# Designing an antibody Fv against a clostridial acyl carrier protein

The target is an acyl carrier protein from Clostridia.

Target sequence: MNMITKDVQKIVADLLAVDIEEVTLSARLIEDLNADSLDAVELAMSLEEHFEITVEDDEIERMNSVSDIVETIKRHRPDLEA

Starting Fv, numbered sequentially along each chain: VH: EVQLLESGGGLVQPGGSLRLSCAASGFTVERSAGMWVRQAPGKGLEWVSGILGYGLNPVYADSVKGRFTISRDNSKNTLYLQMNSLRAEDTAVYYCAYYLFDPKTVTRNAIWGQGTMVTVSS VL: DIQMTQSPSTLSASVGDRVTITCRASQSIGNNLAWYQQKPGKAPKLLIYKASILASGVPSRFSGSGSGTEFTLTISSLQPDDFATYYCQQGNDPHTFGQGTKVEIK

Backbone model:
């Protein structure tokens, strides 16, 4: 059970006000989940708060899908992988 | 205390220029999305420009694109709107605003200035 | 730019009334819709974003719904503080406001 993935999916669903079932790993934030430009900064802040990390601006630019977010978190918090 | 203070409005002739400033206190502007919204006398709200998105890139309404430039100075905690080639239809109260986000409660709010009047007339 | 059309332009209501304001987008905007309240001589105040999420400190009598092109702001029981002009705003770049709906005392 991938705890990072479940937490990321919940954070994305809550922030974007979409159903959790729509937040698949392959889902694109803009094209599939209709994220807007404000959502990018707010998503980074939510991930930083939850995972206790600092997300750099160039990392935010590369977060295009749910799976991109998960990989970014794994890079910052490899200790959370069982 | 969170506050926004706009300045730089005034009377200007058509074709002239003005620079509006929005000084923020009580929060840092670096990680916040900022914008300018105007309201002509007796009219509704019109979105003008914002620093939004990844890297906070500038965005402009079509009505001002090419004439107005939004910018931010993090060291002065200030948002700017450079307005060139002003026209009578640019006459309005100009508000600055920021979105503030609380990641603990996952809630957005907005902070607005009091507005600064820009009058473009001969 | 995406055009936002509100209806009605003006409505008269009494304290305690249920008030409904509608906003239509010229193309789909998903749920990227905010509602603002503005009183004369004051800056706007954010009420709702993402079509249905209440901003901090906004009373629960305000609610929003809709997605795609049709959106609704509802005030379940109008209070004296709620007489104001309401604007919808779509959040795709560039942002645009609706023309406003003035809620007046009947």
């Amino acid at each position: 059970m991938n705890m990072i993935t479940k937490d990321v999916q919940k954070i994305v669903a809550d922030l974007l006000a979409v159903d959790i079932e729509e937040v698949t790993l392959s889902a694109r934030l803009i094209e599939d989940l209709n994220a807007d430009s404000l959502d990018a900064v707010e998503l980074a802040m939510s991930l930083e708060e939850h995972f206790e990390i600092t997300v750099e601006d160039d990392e935010i630019e590369r977060m295009n899908s749910v799976s991109d977010i998960v990989e970014t978190i794994k890079r910052h918090r490899p200790d959370l992988e069982a | 205390e969170v506050q926004l203070l706009e300045s730089g409005g005034g009377l200007v002739q058509p074709g002239g220029s003005l620079r509006l400033s929005c000084a923020a206190s009580g929060f840092t502007v670096e990680r916040s999305a900022g914008m300018w919204v105007r309201q002509a006398p007796g009219k509704g709200l019109e979105w003008v420009s914002g620093i939004l998105g990844y890297g906070l890139n500038p965005v402009y309404a079509d009505s001002v694109k090419g004439r107005f430039t939004i910018s931010r100075d993090n060291s002065k905690n200030t948002l700017y709107l450079q307005m060139n080639s002003l026209r009578a239809e640019d006459t309005a109260v100009y508000y600055c605003a920021y979105y503030l986000f609380d990641p603990k409660t996952v809630t957005r709010n907005a902070i607005w200035g009091q507005g600064t009047m820009v009058t473009v007339s001969s | 730019d995406i055009q936002m059309t509100q209806s009605p332009s003006t409505l008269s209501a009494s304290v305690g009334d249920r008030v409904t304001i509608t906003c239509r987008a010229s193309q789909s905007i998903g749920n990227n819709l905010a509602w603002y309240q503005q009183k004369p001589g004051k800056a706007p105040k954010l009420l709702i974003y993402k079509a249905s999420i209440l901003a901090s400190g906004v009373p629960s009598r305000f609610s929003g719904s809709g997605s795609g092109t049709e959106f609704t702001l509802t005030i379940s029981s109008l209070q004296p503080d709620d007489f104001a002009t309401y604007y919808c705003q779509q959040g795709n770049d560039p942002h645009t406001f609706g023309q406003g709906t003035k809620v007046e005392i009947k």

All structures and binding outcomes here are predictions, with no affinity measurements behind them.

## Round 1: VL G91→N

VL G91, in CDR-L3, only grazes target D36. With asparagine in its place, predicted binding is stronger, and the swap is carried forward.

N91 rests against D36 and makes backbone-mediated hydrogen bonds with target S37, while VH Y54 loses contact with target E61. A small polar residue may fit the start of this target helix more closely than glycine does.

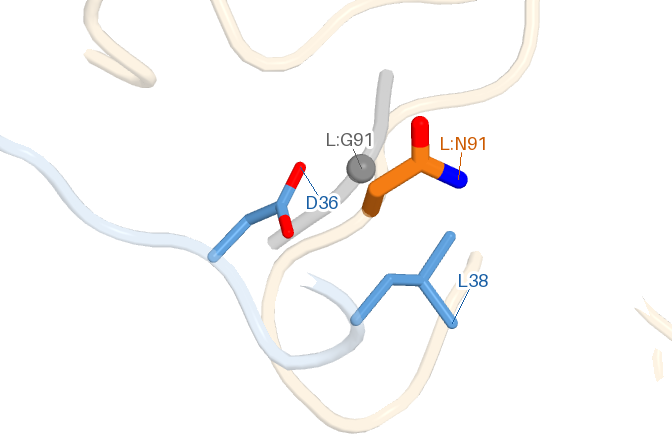
VL G91→N beside target D36 and L38, with the old side chain gray, the new one orange and target residues blue. Throughout, dashed lines are the polar contacts of just the one model drawn; a bond that most other predictions lack is treated as absent in the text.

## Round 2: VH G53→R

VH G53, in CDR-H2, lightly brushes target V41. Arginine leaves predicted affinity about the same, so glycine stays.

R53 lies against V41, forms salt bridges with target E48 and D57, and hydrogen-bonds to the backbone of target V55. VH L52 and L56 also gain contacts, but VH Y54 loses target I60. That loss, and the cost of burying charges, may offset the additions.

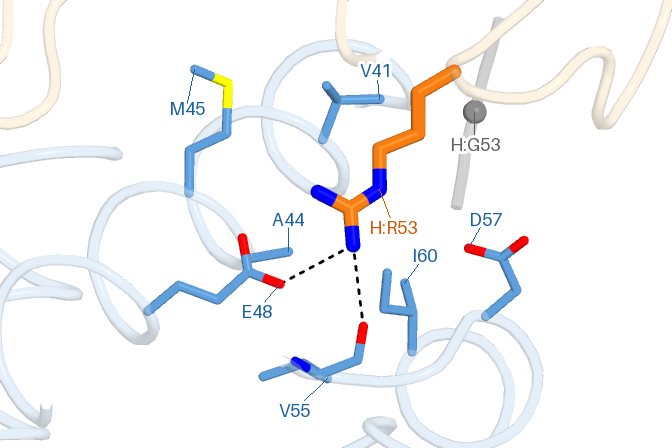
VH G53→R near target V41, E48, V55 and D57, with the old binder overlaid on the new pose.

## Round 3: VL N91→D

VL N91 contacts target D36 and hydrogen-bonds with target S37. The aspartate version ranks level with the best design so far, and N91 is retained.

D91 loses those contacts and puts a negative charge near D36, so the contacts do not explain the tie. The gain in round 1 may owe more to replacing flexible glycine than to particular hydrogen bonds.

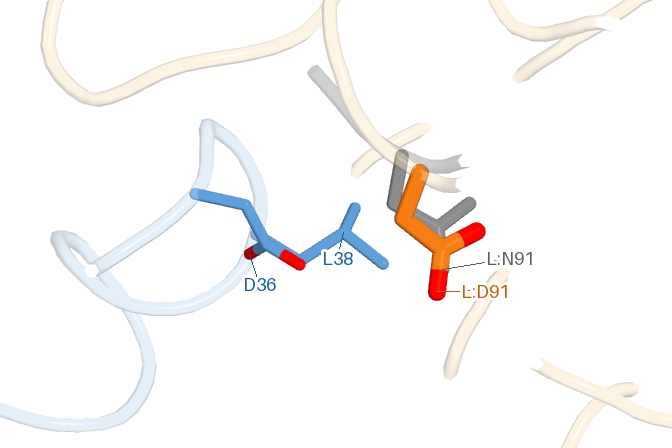
VL N91→D with target D36 and L38.

## Round 4: VH Y54→P

In the best design so far, VH Y54 of CDR-H2 leans on target I60. The proline variant is predicted to bind more tightly and is adopted.

P54 nestles against target A40, V41 and I60, and VL K50 gains contact with target L16. A compact nonpolar ring probably suits this hydrophobic patch better than bulky tyrosine, and it may also stiffen the loop.

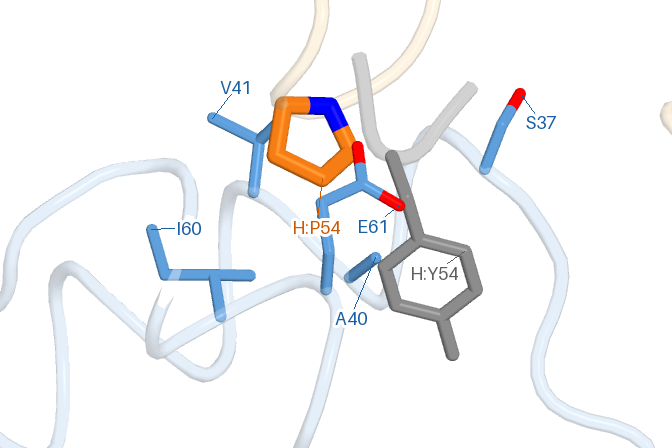
VH Y54→P among target A40, V41, I60 and E61, with the old binder superimposed on the new pose.

## Round 5: VH K104→Y

VH K104, in CDR-H3, lies along target E49 and forms a salt bridge with it. Predicted binding is essentially unchanged with tyrosine, and lysine remains.

Y104 only skims E49. The salt bridge seems to contribute little, perhaps because water competes for both charges.

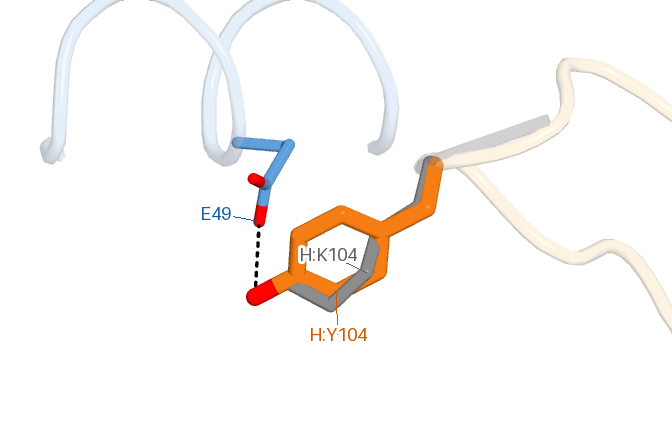
VH K104→Y next to target E49.

## Round 6: VH R31→N and VH P54→N

VH R31, in CDR-H1, forms a salt bridge with target E48, while VH P54 covers target A40, V41 and I60. Changing both to asparagine is computed to be unfavorable, and neither swap is kept.

N31 makes only glancing contact with target V41 and M45, as does N54 with target D57. VL N91 and H95 lose their contacts with target L38, though VH V106 reaches target D14 and VL K50 reaches target A17. Losing the charge pair or the hydrophobic fit could each be responsible.

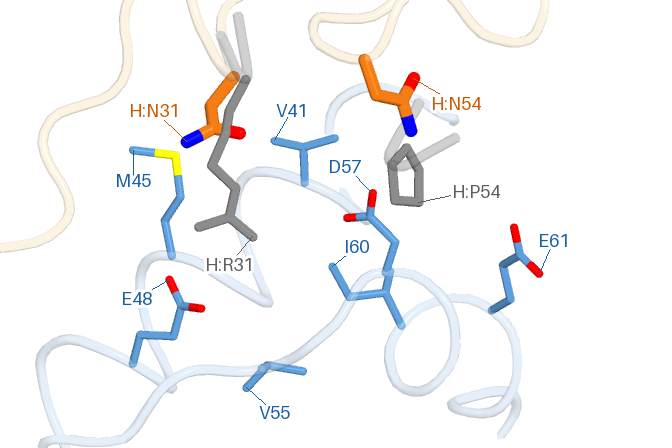
VH R31→N and P54→N with target V41, M45, E48, D57 and I60.

## Round 7: VH G53→D

VH G53 now sits just within reach of target S37 and V41. With aspartate there, predicted affinity is lower, so the swap is dropped.

D53 hardly meets S37. VH R31 gains contacts with target V41, V55 and D57, but VH P54 loses target A40, VL K50 loses target L16 and VL N91 loses target L38. Since arginine was tolerated here, negative charge facing an acidic target is a likelier problem than size.

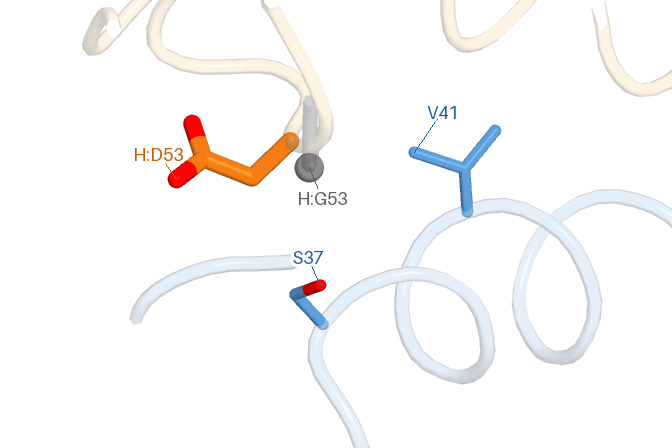
VH G53→D near target S37 and V41.

## Round 8: VL N32→V

VL N32, in CDR-L1, hydrogen-bonds to the backbone of target N34 and rests against target D36. The valine design ranks lower and is set aside.

V32 keeps the D36 contact but cannot supply the hydrogen bond. This stretch of target loop appears to favor a polar partner for its backbone.

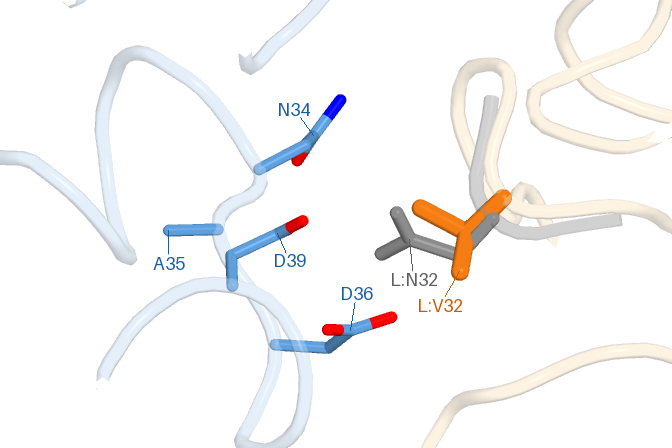
VL N32→V beside target N34, A35, D36 and D39.

## Round 9: VH Y99→E

VH Y99, in CDR-H3, presses against target L38. Glutamate makes no appreciable difference to predicted affinity, and tyrosine stays.

E99 still contacts L38, although its charge comes close to that of target E42. The aromatic ring seems dispensable, and the expected repulsion does not show in the outcome.

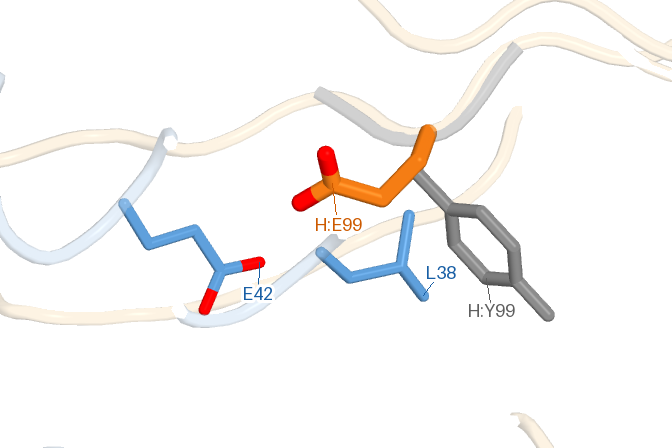
VH Y99→E with target L38 and E42.

## Round 10: VH G34→S

VH G34, in CDR-H1, has no persistent contact with the target. Serine is computed to be neutral and is not taken forward.

S34 also stays clear of the target, which likely explains why the small addition matters so little.

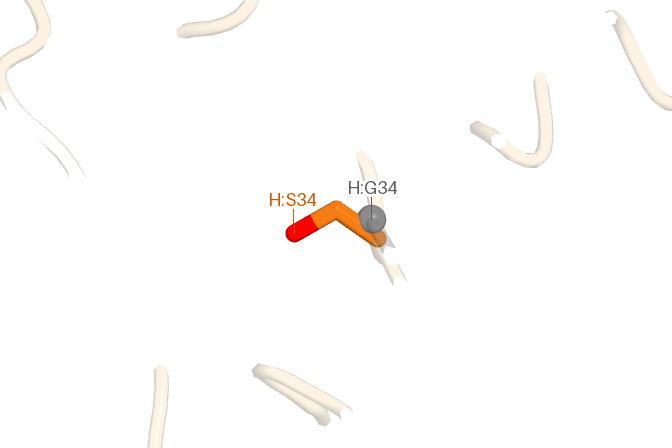
VH G34→S, with no target residue near enough to draw.

## Round 11: VL N31→W and VL K50→M

VL N31, in CDR-L1, hydrogen-bonds to the backbone of target L16. VL K50, in CDR-L2, lies against L16 and forms a salt bridge with target D39. With tryptophan and methionine in these places, predicted binding is much weaker, and both swaps are discarded.

W31 keeps the hydrogen bond and adds contacts with target V18 and N34, whereas M50 only brushes target L15, L16 and A17. VL N91 loses target L38, and VH R31 gains polar links to target V55 and D57. The lost D39 salt bridge is a plausible cause, but the bulk of tryptophan could also shift the Fv, and neither swap is tested alone.

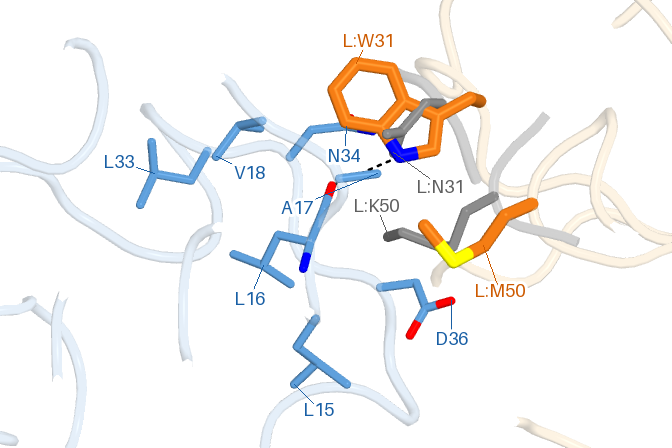
VL N31→W and K50→M near target L15, L16, A17, V18 and N34.

## Round 12: VH F101→H and VH N109→S

Both positions are in CDR-H3. VH F101 sits against target L15, E42 and M45, while VH N109 makes no lasting target contact. Together, histidine and serine give higher predicted affinity, and both join the best design so far.

H101 gives up L15 but keeps E42 and M45, adding hydrogen bonds to the E42 backbone and to target S46. The VH P103 backbone also bonds to S46, VH V106 gains target D14, and VL K50 gains target A17. A ring with polar atoms plausibly suits this partly polar helix face. S109 remains out of contact but could influence loop shape, so the credit belongs to the pair.

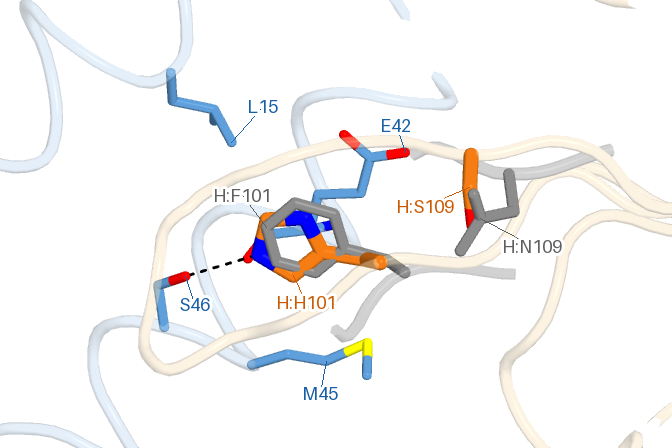
VH F101→H and N109→S with target L15, E42, M45 and S46.

## Round 13: VH V106→I

VH V106, in CDR-H3, contacts target D14 and L15. Isoleucine is predicted to bind about as tightly, so valine is retained.

I106 keeps both neighbors and extends to target I11. The extra methyl group may bury too little surface to matter.

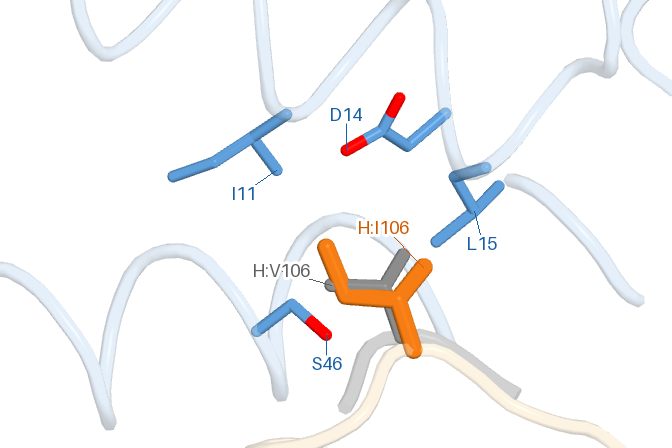
VH V106→I beside target I11, D14 and L15.

## Round 14: VL G30→R

VL G30, in CDR-L1, makes faint contact with target N34. Arginine is computed to be unfavorable, and glycine stays.

R30 rests on N34 and hydrogen-bonds to it, while VL K50 loses contact with target L16. The new bond may not repay that loss, or the loop may prefer a shape that glycine allows.

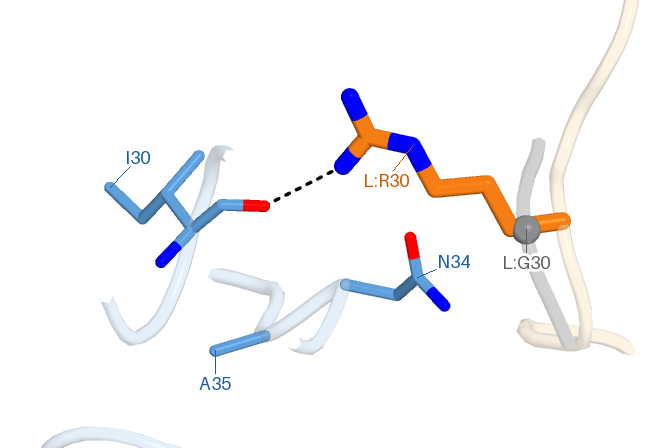
VL G30→R near target I30, N34 and A35.

## Round 15: VH H101→L

VH H101 contacts target E42 and M45 and hydrogen-bonds to the E42 backbone and target S46. The leucine variant is predicted to bind more weakly, so histidine is kept.

L101 preserves the E42 and M45 contacts but neither hydrogen bond. VH P103 loses M45 and S46, and VH V106 loses target D14, despite new contacts from VH R31 and R108. Because S109 is present in both designs, this comparison isolates an advantage of histidine over leucine, probably from its polar ring anchoring the loop.

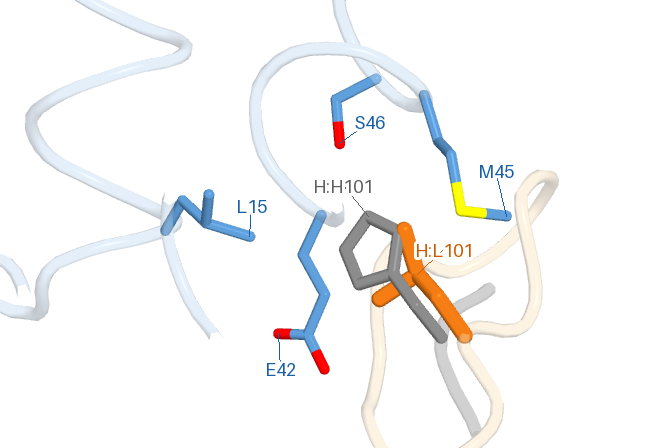
VH H101→L with target L15, E42, M45 and S46.

## The final design

The best design overall comes from round 12 and carries VL G91→N with VH Y54→P, F101→H and N109→S. It ranks far higher than the starting Fv, and its interface is predicted with confidence.

Final sequences: VH: EVQLLESGGGLVQPGGSLRLSCAASGFTVERSAGMWVRQAPGKGLEWVSGILGPGLNPVYADSVKGRFTISRDNSKNTLYLQMNSLRAEDTAVYYCAYYLHDPKTVTRSAIWGQGTMVTVSS VL: DIQMTQSPSTLSASVGDRVTITCRASQSIGNNLAWYQQKPGKAPKLLIYKASILASGVPSRFSGSGSGTEFTLTISSLQPDDFATYYCQQNNDPHTFGQGTKVEIK

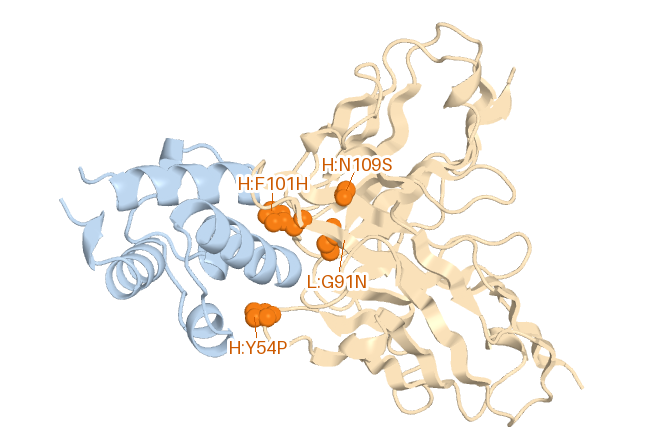
The whole final complex, with the target pale blue, the binder pale orange and side chains that differ from the start as orange spheres.

## What this target wants from a binder

The predictions favor compact nonpolar contacts combined with well-placed hydrogen bonds. Proline at VH 54 suits the patch of target A40, V41 and I60. Histidine at VH 101, in a loop that also carries S109, engages target E42, M45 and S46. VL 32 favors a hydrogen-bond partner for the target N34 backbone, and VL 91 prefers a small polar side chain to glycine. In the final model, VL N91, VL H95, VH Y99 and VH R108 surround target L38.

Positive residues meet the acidic surface: VH R31 pairs with target E48, VH R108 with target D39 and E42, and VL K50 with D39. Keeping them is prudent, though none is tested alone. VH 34, 99, 104 and 106 tolerate the swaps tried without a predicted gain.

The predictions argue against aspartate at VH 53, arginine at VL 30, and aliphatic replacements for VL N32 or VH H101. They also disfavor VH R31→N with P54→N and, most strongly, VL N31→W with K50→M. Extra contacts or charge pairs do not by themselves raise predicted affinity, so each swap is best judged together with what its neighbors gain or lose.